# Nanobody substitutions against a Nonomuraea DUF4158 domain-containing protein

The target was a DUF4158 domain-containing protein from Nonomuraea.

Target sequence: MARAPDEDELIEHWLLIGKEPDLLIGRADPSKLALALWLKFFAQHGRFPEGRSELPDEVVAFVAAQVKSPPPS

Starting nanobody, numbered sequentially along the chain: QVQLVESGGGLVQAGGSLRLSCAASGFTLSDSGVAWYRQAPGKEREWVAAILVISGSTRYADSVKGRFTISRDNAKNTVYLQMNSLKPEDTAVYYCNVRKPLPNGGYDDYWGQGTQVTVSA

Backbone model:
């Protein structure tokens, strides 16, 4: 993916779904974002990111919004 | 101090099995990606298998798919590589590599010392 994803790609690939939010419960906040990004990246690519350049700012912001406001339980 | 110790290597006949272990101390693997790599003499290190420990999701190189299984035991802070139907071309030093994602988008990178696997014809 050579460019920033559009809204449909963000929802399709970077929205935390199913049991994914549960895996992050109890983790420290800085670690939550990193883990969520790697969770979704690995699901899409079958490998770990090689560095920050593979995680576009729009993706990071989209995932960050989700982990800052975890759903009520 | 962070430490990774591989074990379980050895000499085995073709068609045999071995289970490698990668045990971590000084940190918890549950927040890490773990991969096995191997390197035969005179060749470049090659990726074999990976697990994202938090989810248990796995991936394999084509050359080992169906024969090798990567797994985790969080209680023992250990990742395993079960190697079945071994072939002489699987002969190599096997290394576990742990990558702990960081908030800045990078990762910490840790390597074990390696464990020798030798598969005789």
């Amino acid at each position: 993916m050579a460019r920033a994803p559009d809204e449909d790609e963000l929802i399709e690939h970077w929205l935390l779904i199913g049991k994914e939010p549960d895996l992050l419960i109890g983790r420290a906040d800085p670690s939550k974002l990193a883990l969520a990004l790697w969770l979704k990246f690995f699901a899409q690519h079958g490998r770990f990111p090689e560095g920050r350049s593979e995680l576009p700012d729009e993706v990071v912001a989209f995932v960050a919004a989700q982990v800052k406001s975890p759903p009520p339980s | 101090q962070v430490q990774l110790v591989e074990s379980g290597g050895g000499l085995v006949q073709a068609g045999g099995s071995l289970r490698l272990s990668c045990a971590a101390s000084g940190f918890t693997l549950s927040d890490s990606g773990v991969a096995w790599y191997r390197q035969a003499p005179g060749k470049e290190r090659e990726w074999v298998a990976a697990i994202l420990v938090i989810s248990g999701s796995t991936r394999y190189a084509d050359s080992v798919k169906g024969r090798f299984t990567i797994s985790r035991d969080n209680a023992k802070n250990t990742v395993y590589l079960q190697m079945n139907s071994l072939k002489p071309e699987d002969t190599a030093v096997y290394y576990c590599n742990v990558r702990k994602p960081l908030p800045n988008g990078g990762y910490d990178d840790y390597w074990g010392q390696g464990t020798q696997v030798t598969v005789s014809a």

All structures and binding effects described here were predicted by computation, and none was measured experimentally.

## CDR2 and the target's hydrophobic surface

The first design, L52P, was strongly disfavored by the calculation relative to the starting nanobody, which served as the current lead. Binder L52, in CDR2, had rested against target W38, L39, F42 and F48, a largely aromatic patch well suited to a leucine. With proline, no reliable binding arrangement emerged. Proline has a shorter reach and constrains the backbone, so it may have both left the patch uncovered and distorted the loop.

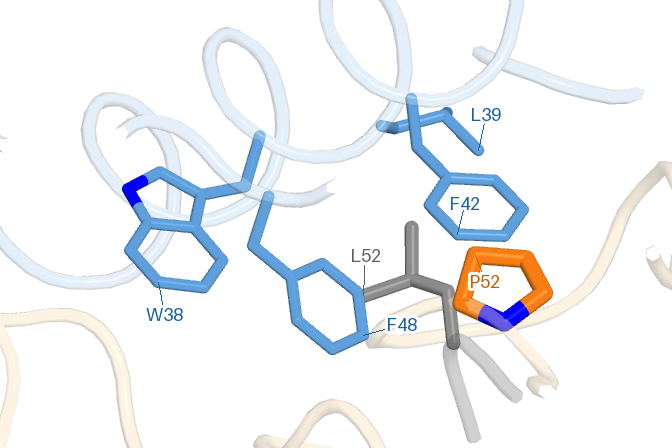
L52P beside target W38, L39, F42 and F48, with the old side chain in gray, the new one in orange and target residues in blue. These views use one predicted model apiece and draw its polar contacts as dashes; a bond that most other predictions lack is treated as absent in the text.

The substitution I54D came out behind the current lead in the prediction. This CDR2 isoleucine had lain against target L23, R27 and L35, and the aspartate variant could not be placed on the target with confidence. Although aspartate could in principle pair with R27, burying a charge beside leucines is costly, and the lost nonpolar contact probably mattered more.

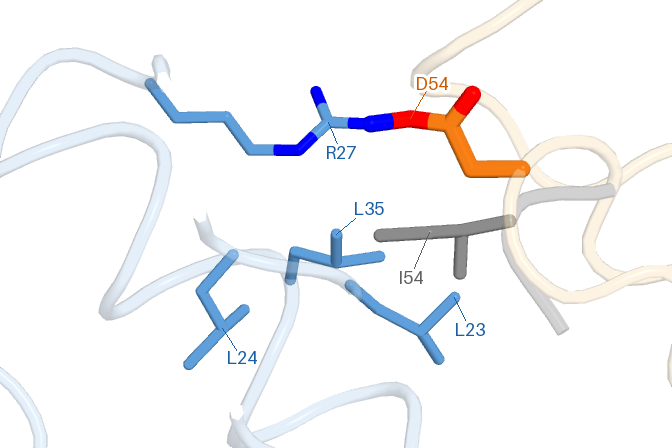
I54D with target L23, L24, R27 and L35.

Further along CDR2, T58Y was predicted to diminish binding sharply. The threonine had only grazed target F42, yet the tyrosine variant had no dependable pose. So faint a contact did not explain the outcome, although the large ring may have disturbed the neighboring binder residues.

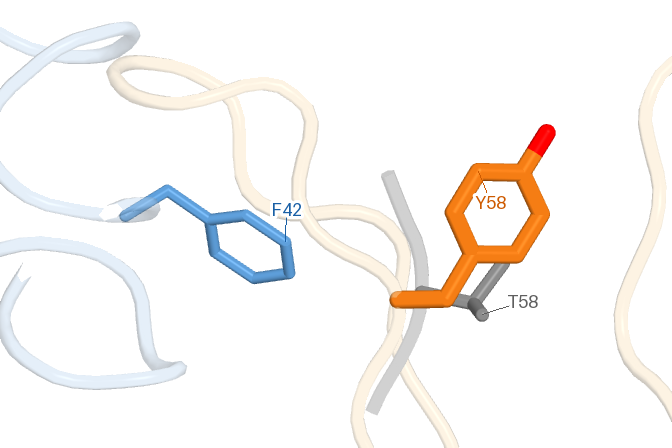
T58Y near target F42, with the variant superimposed on the earlier design's pose.

A design combining S30G in CDR1 with I54G was disfavored by the calculation. Binder S30 had formed a hydrogen bond with target R27, while I54 had covered that same arginine and the nearby leucines. Glycines offer neither a hydroxyl nor a hydrophobic side chain, and the modelled complex became uncertain. This design alone could not apportion the effect between the substitutions.

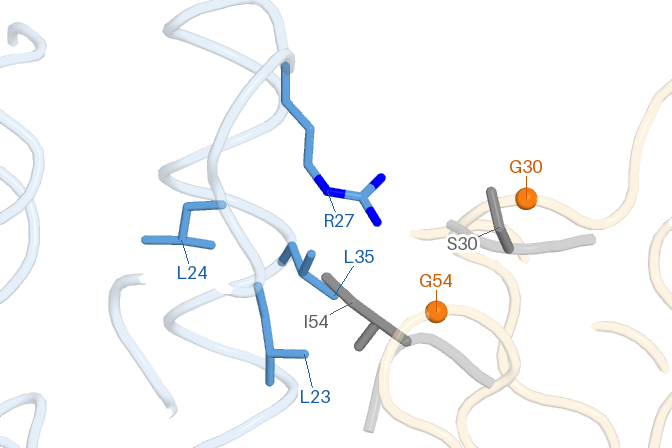
S30G and I54G with target L23, L24, R27 and L35.

On its own, I54G also fell behind in the prediction, again without a trustworthy pose. Removing the isoleucine was therefore sufficient for a setback, even with S30 intact. Because aspartate and glycine were both unfavorable here, the simplest inference was that target L23 and L35 called for a substantial nonpolar partner.

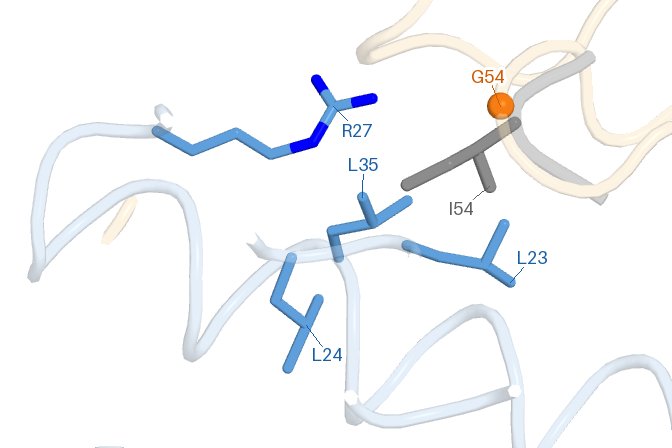
I54G with target L23, L24, R27 and L35.

## The loops around target W38 and F42

Pairing S57F in CDR2 with P103I in CDR3 left predicted binding essentially unchanged. Phenylalanine met target F42, as the serine had, and isoleucine took over the proline's contact with target P30. Elsewhere, binder G105 gained a backbone-to-backbone hydrogen bond with target R52, and binder Y107 gained a hydrogen bond to target E50. The larger side chains were tolerated together but reached no new partners, and the extra bonds brought no net advantage. The current lead was retained.

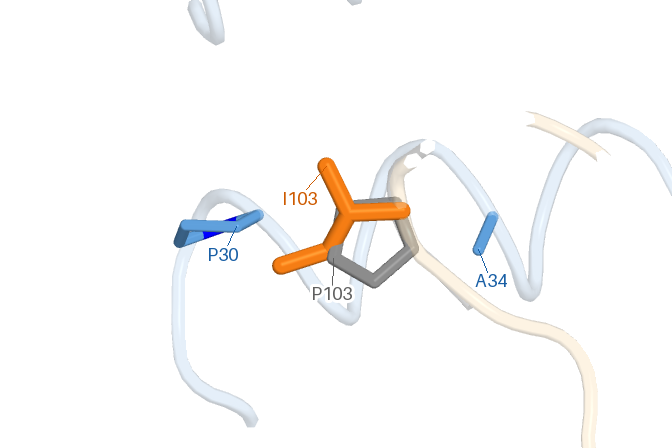
P103I with target P30 and A34.

The CDR3 substitutions R99E and P101S together came out far behind in the prediction. Binder R99 had lain against target W38 and formed a salt bridge with target E50, and binder P101 had contacted target A34 and W38. The variant yielded no credible pose. Glutamate would bring a like charge toward E50, while serine would give up the proline's rigid, nonpolar ring, so either could have been responsible.

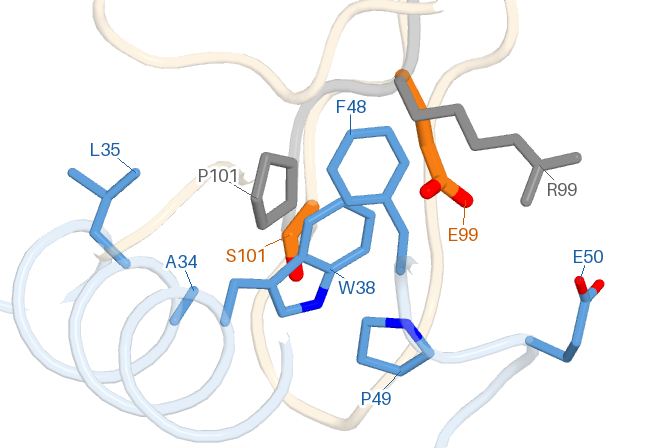
R99E and P101S, overlaid on the earlier design's pose, with target A34, W38, F48 and E50.

The calculation heavily disfavored R59L. This CDR2 arginine had packed against target F42 and G46 and donated a hydrogen bond to the F42 backbone. Leucine is shorter and has no side-chain donor, and its complex could not be modelled reliably. The site appeared to suit a long side chain with a polar tip, though reach and hydrogen bonding could not be separated as causes.

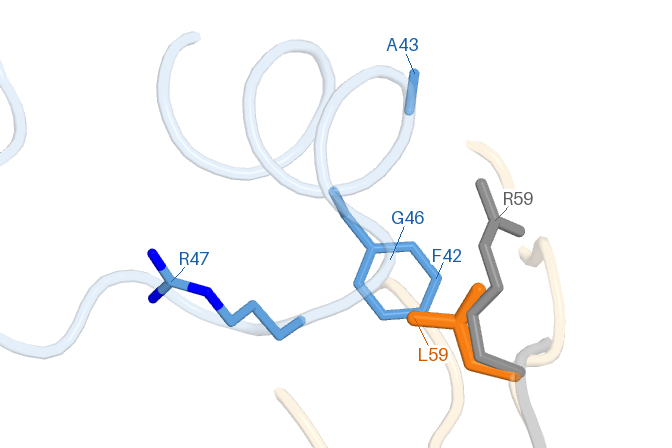
R59L, overlaid on the earlier design's pose, with target F42, A43, G46 and R47.

The single substitution P101N was predicted to diminish binding greatly. The proline had sat against target A34 and W38, whereas the asparagine variant found no well-defined placement. A proline ring packs well against tryptophan and also stiffens its own loop, and a flexible, polar residue plausibly lost both benefits. The same reasoning could apply to the earlier serine at this position.

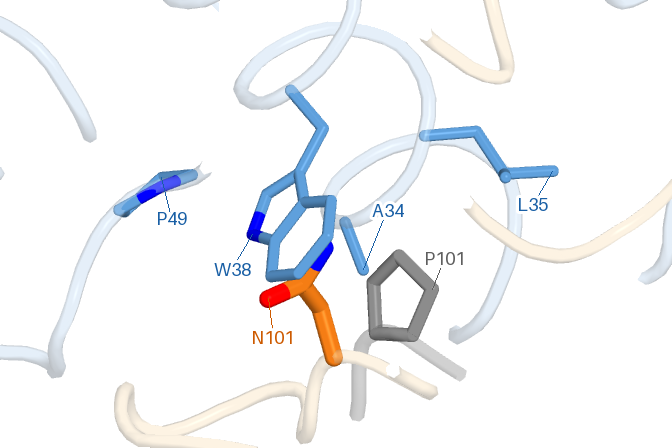
P101N, overlaid on the earlier design's pose, with target A34, L35, W38 and P49.

Combining I51V in CDR2 with R99Y put the next design well behind in the prediction. Binder I51 had made only marginal contact with target F48, while R99 had engaged target W38 and E50. No convincing pose remained. Tyrosine cannot form the salt bridge and may have fitted poorly beside W38, but the smaller valine could also have altered the support for CDR2.

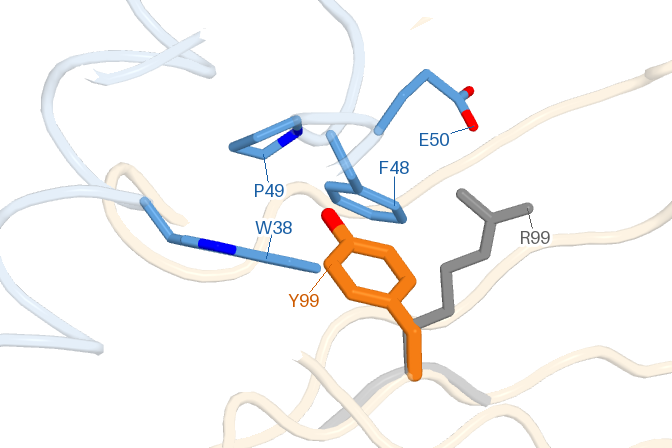
R99Y, overlaid on the earlier design's pose, with target W38, F48, P49 and E50.

In CDR1, G33Y was strongly disfavored by the calculation. The glycine had just brushed target F48, and with tyrosine the binder's position became uncertain. An aromatic ring might seem a natural partner for F48, but a glycine that already approaches the target may leave little room for a side chain. Crowding was thus a plausible cause.

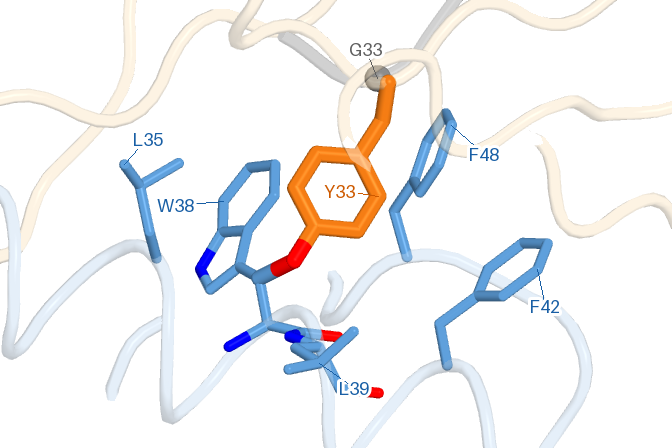
G33Y with target L35, W38, L39, F42 and F48.

A design carrying S55F in CDR2 and R99S came out about level with the current lead in the prediction. Serine 55 had scarcely reached target L23 and L39, whereas phenylalanine packed against target L23, L24, L35 and L39. Serine at binder position 99 still touched target W38 but lost the salt bridge to E50. The added hydrophobic contact may have offset that loss, although neither substitution was examined alone. Arginine 99 was evidently dispensable in this combination, which was not carried forward.

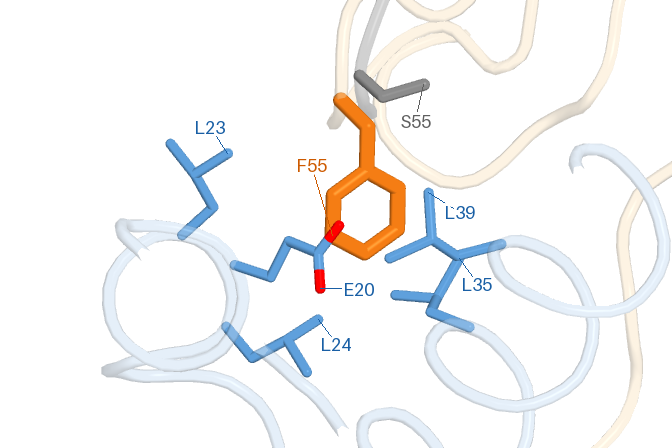
S55F with target L23, L24, L35 and L39.

Together, R99N and P101N were predicted to diminish binding severely. They replaced the CDR3 residues that had contacted target A34, W38 and E50, and no reliable pose was obtained. Since P101N alone had already caused a large setback, this design revealed little about asparagine at position 99.

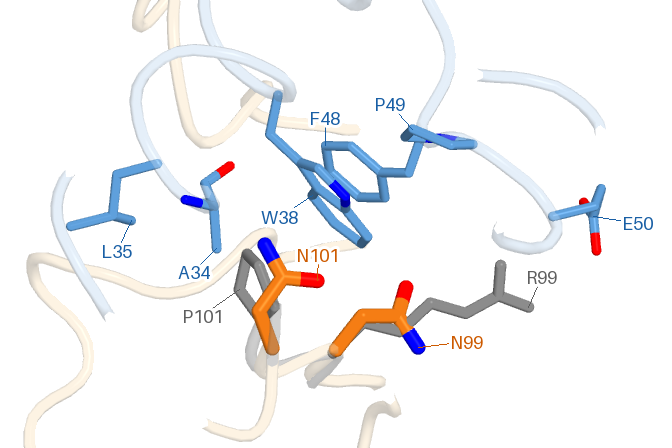
R99N and P101N, overlaid on the earlier design's pose, with target A34, W38, F48 and E50.

## CDR1, CDR3 and the margins of the interface

The combination of S32A in CDR1 and G105L in CDR3 was favored by the calculation and became the current lead. Neither serine nor alanine at position 32 made sustained contact with the target. Binder G105 had only skimmed target G51, R52 and L55, but leucine settled against target A34, L37, R52 and V60. Filling this mostly nonpolar site was the likeliest source of the gain, although an indirect contribution from S32A could not be excluded. The design advanced despite losing the salt bridge between binder D31 and target R27 and the contact between binder P101 and target A34.

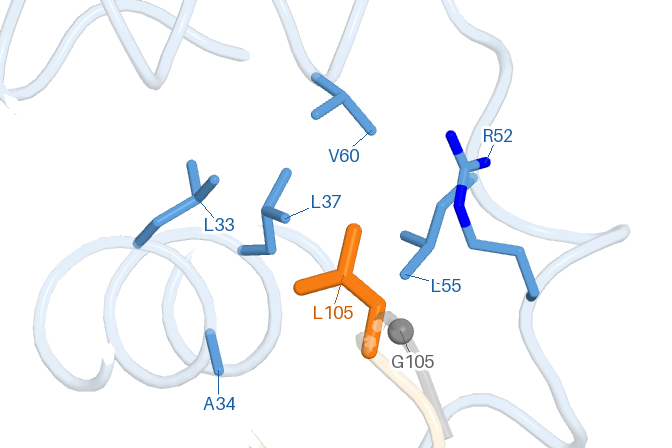
G105L with target L33, A34, L37, R52, L55 and V60.

Adding D31R in CDR1 and A50V in CDR2 to this lead was predicted to diminish binding. Binder D31 had contacted target L35, and binder A50 had fitted against target F42 and F48. The variant adopted a different pose, in which R31 formed salt bridges with target E7 and D8 and V50 touched target I17. Arginine may have been repelled near target R27, or valine may have crowded the phenylalanines. In either case, the new salt bridges did not make up for leaving the original pose, and the substitutions were dropped.

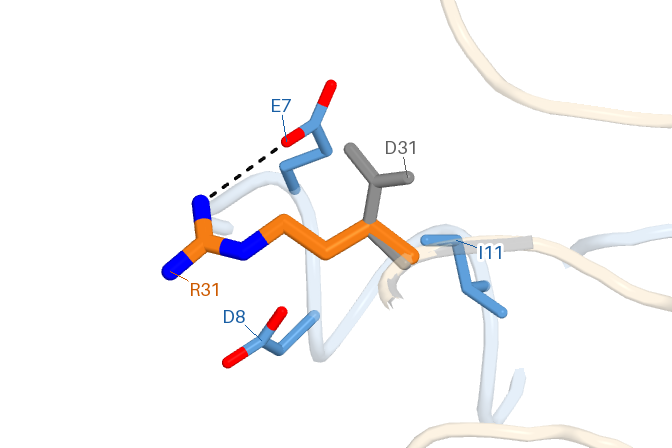
D31R with target E7, D8 and I11, with the old binder superimposed on the new pose.

The CDR3 substitution D109N came out ahead in the prediction and was incorporated into the current lead. Neither aspartate nor asparagine contacted the target consistently, and the hydrogen bond from binder R59 to the target F42 backbone disappeared, so that bond was apparently not essential. The contacts did not explain the gain. Removing a negative charge may have affected the loop's conformation or its longer-range electrostatics.

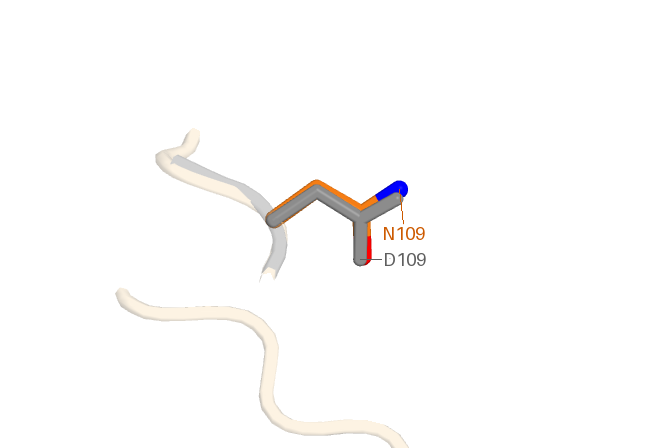
D109N, with no target residue close enough to be drawn.

Introducing K100V and N104D into CDR3 was predicted to boost binding over that lead, and both were kept. Position 100 had no lasting target contact as either lysine or valine, while position 104 went from none to a faint touch on target P72. Elsewhere, the salt bridge from binder D31 to target R27 and the hydrogen bond from binder R59 to the target F42 backbone returned, and binder S30 lost its hydrogen bond to R27. These shifts suggested an indirect adjustment of the fit, which could not be assigned to either substitution.

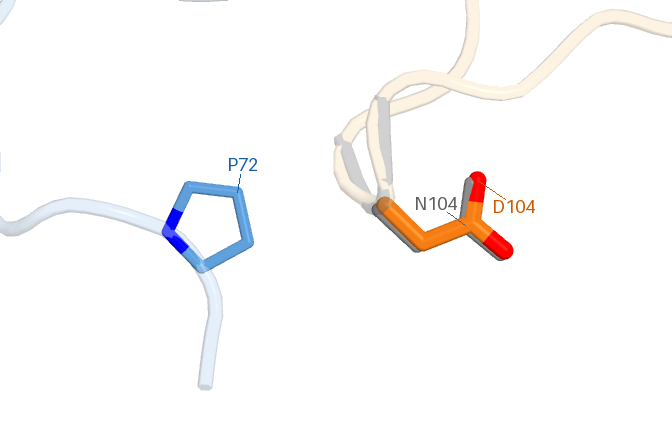
N104D with target P72.

## The overall interface

The best design carried S32A, K100V, N104D, G105L and D109N. It came out far ahead of the starting nanobody in the prediction, with a confidently modelled interface.

Final nanobody sequence: QVQLVESGGGLVQAGGSLRLSCAASGFTLSDAGVAWYRQAPGKEREWVAAILVISGSTRYADSVKGRFTISRDNAKNTVYLQMNSLKPEDTAVYYCNVRVPLPDLGYDNYWGQGTQVTVSA

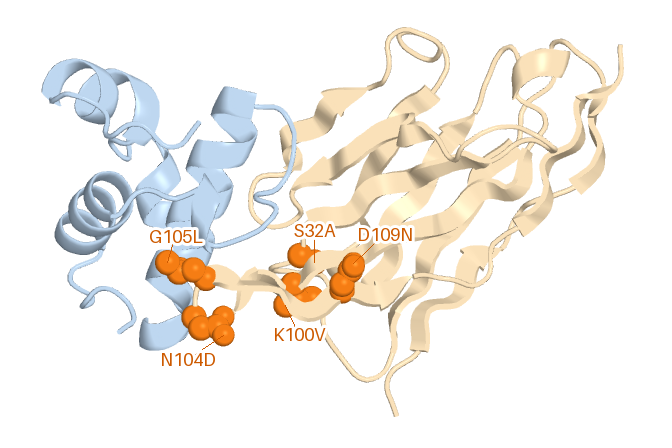
The whole final complex, with the target in pale blue, the binder in pale orange and side chains that differ from the start as orange spheres.

The predictions favored a binder that covered the target's hydrophobic surface with side chains of well-matched size. Binder L52 occupied the patch of target W38, L39, F42 and F48, with the small A50 and S57 alongside, and I54 supplied nonpolar bulk against target L23 and L35. In CDR3, P101 and Y107 lay against target W38, and P103 met target P30. Leucine at 105, the only retained substitution with substantial direct contact, filled a site lined by target L33, A34, L37, R52, V60 and P72.

Around this core, the favored design placed an acidic residue at 31 opposite target R27, an arginine at 59 reaching the backbone of target F42 and A43, and an arginine at 99 spanning target W38, F48 and E50. Individual polar bonds could be lost without an overall penalty, and the benefit of the changes at 100, 104 and 109 appeared to be indirect.

The calculations argued against proline at 52, aspartate or glycine at 54, leucine at 59, asparagine at 101, and tyrosine at the closely approaching positions 33 and 58. They also disfavored pairing a positive charge at 31 with a larger residue at 50. On the whole, they favored preserving the hydrophobic core and its polar rim while extending nonpolar contact from CDR3.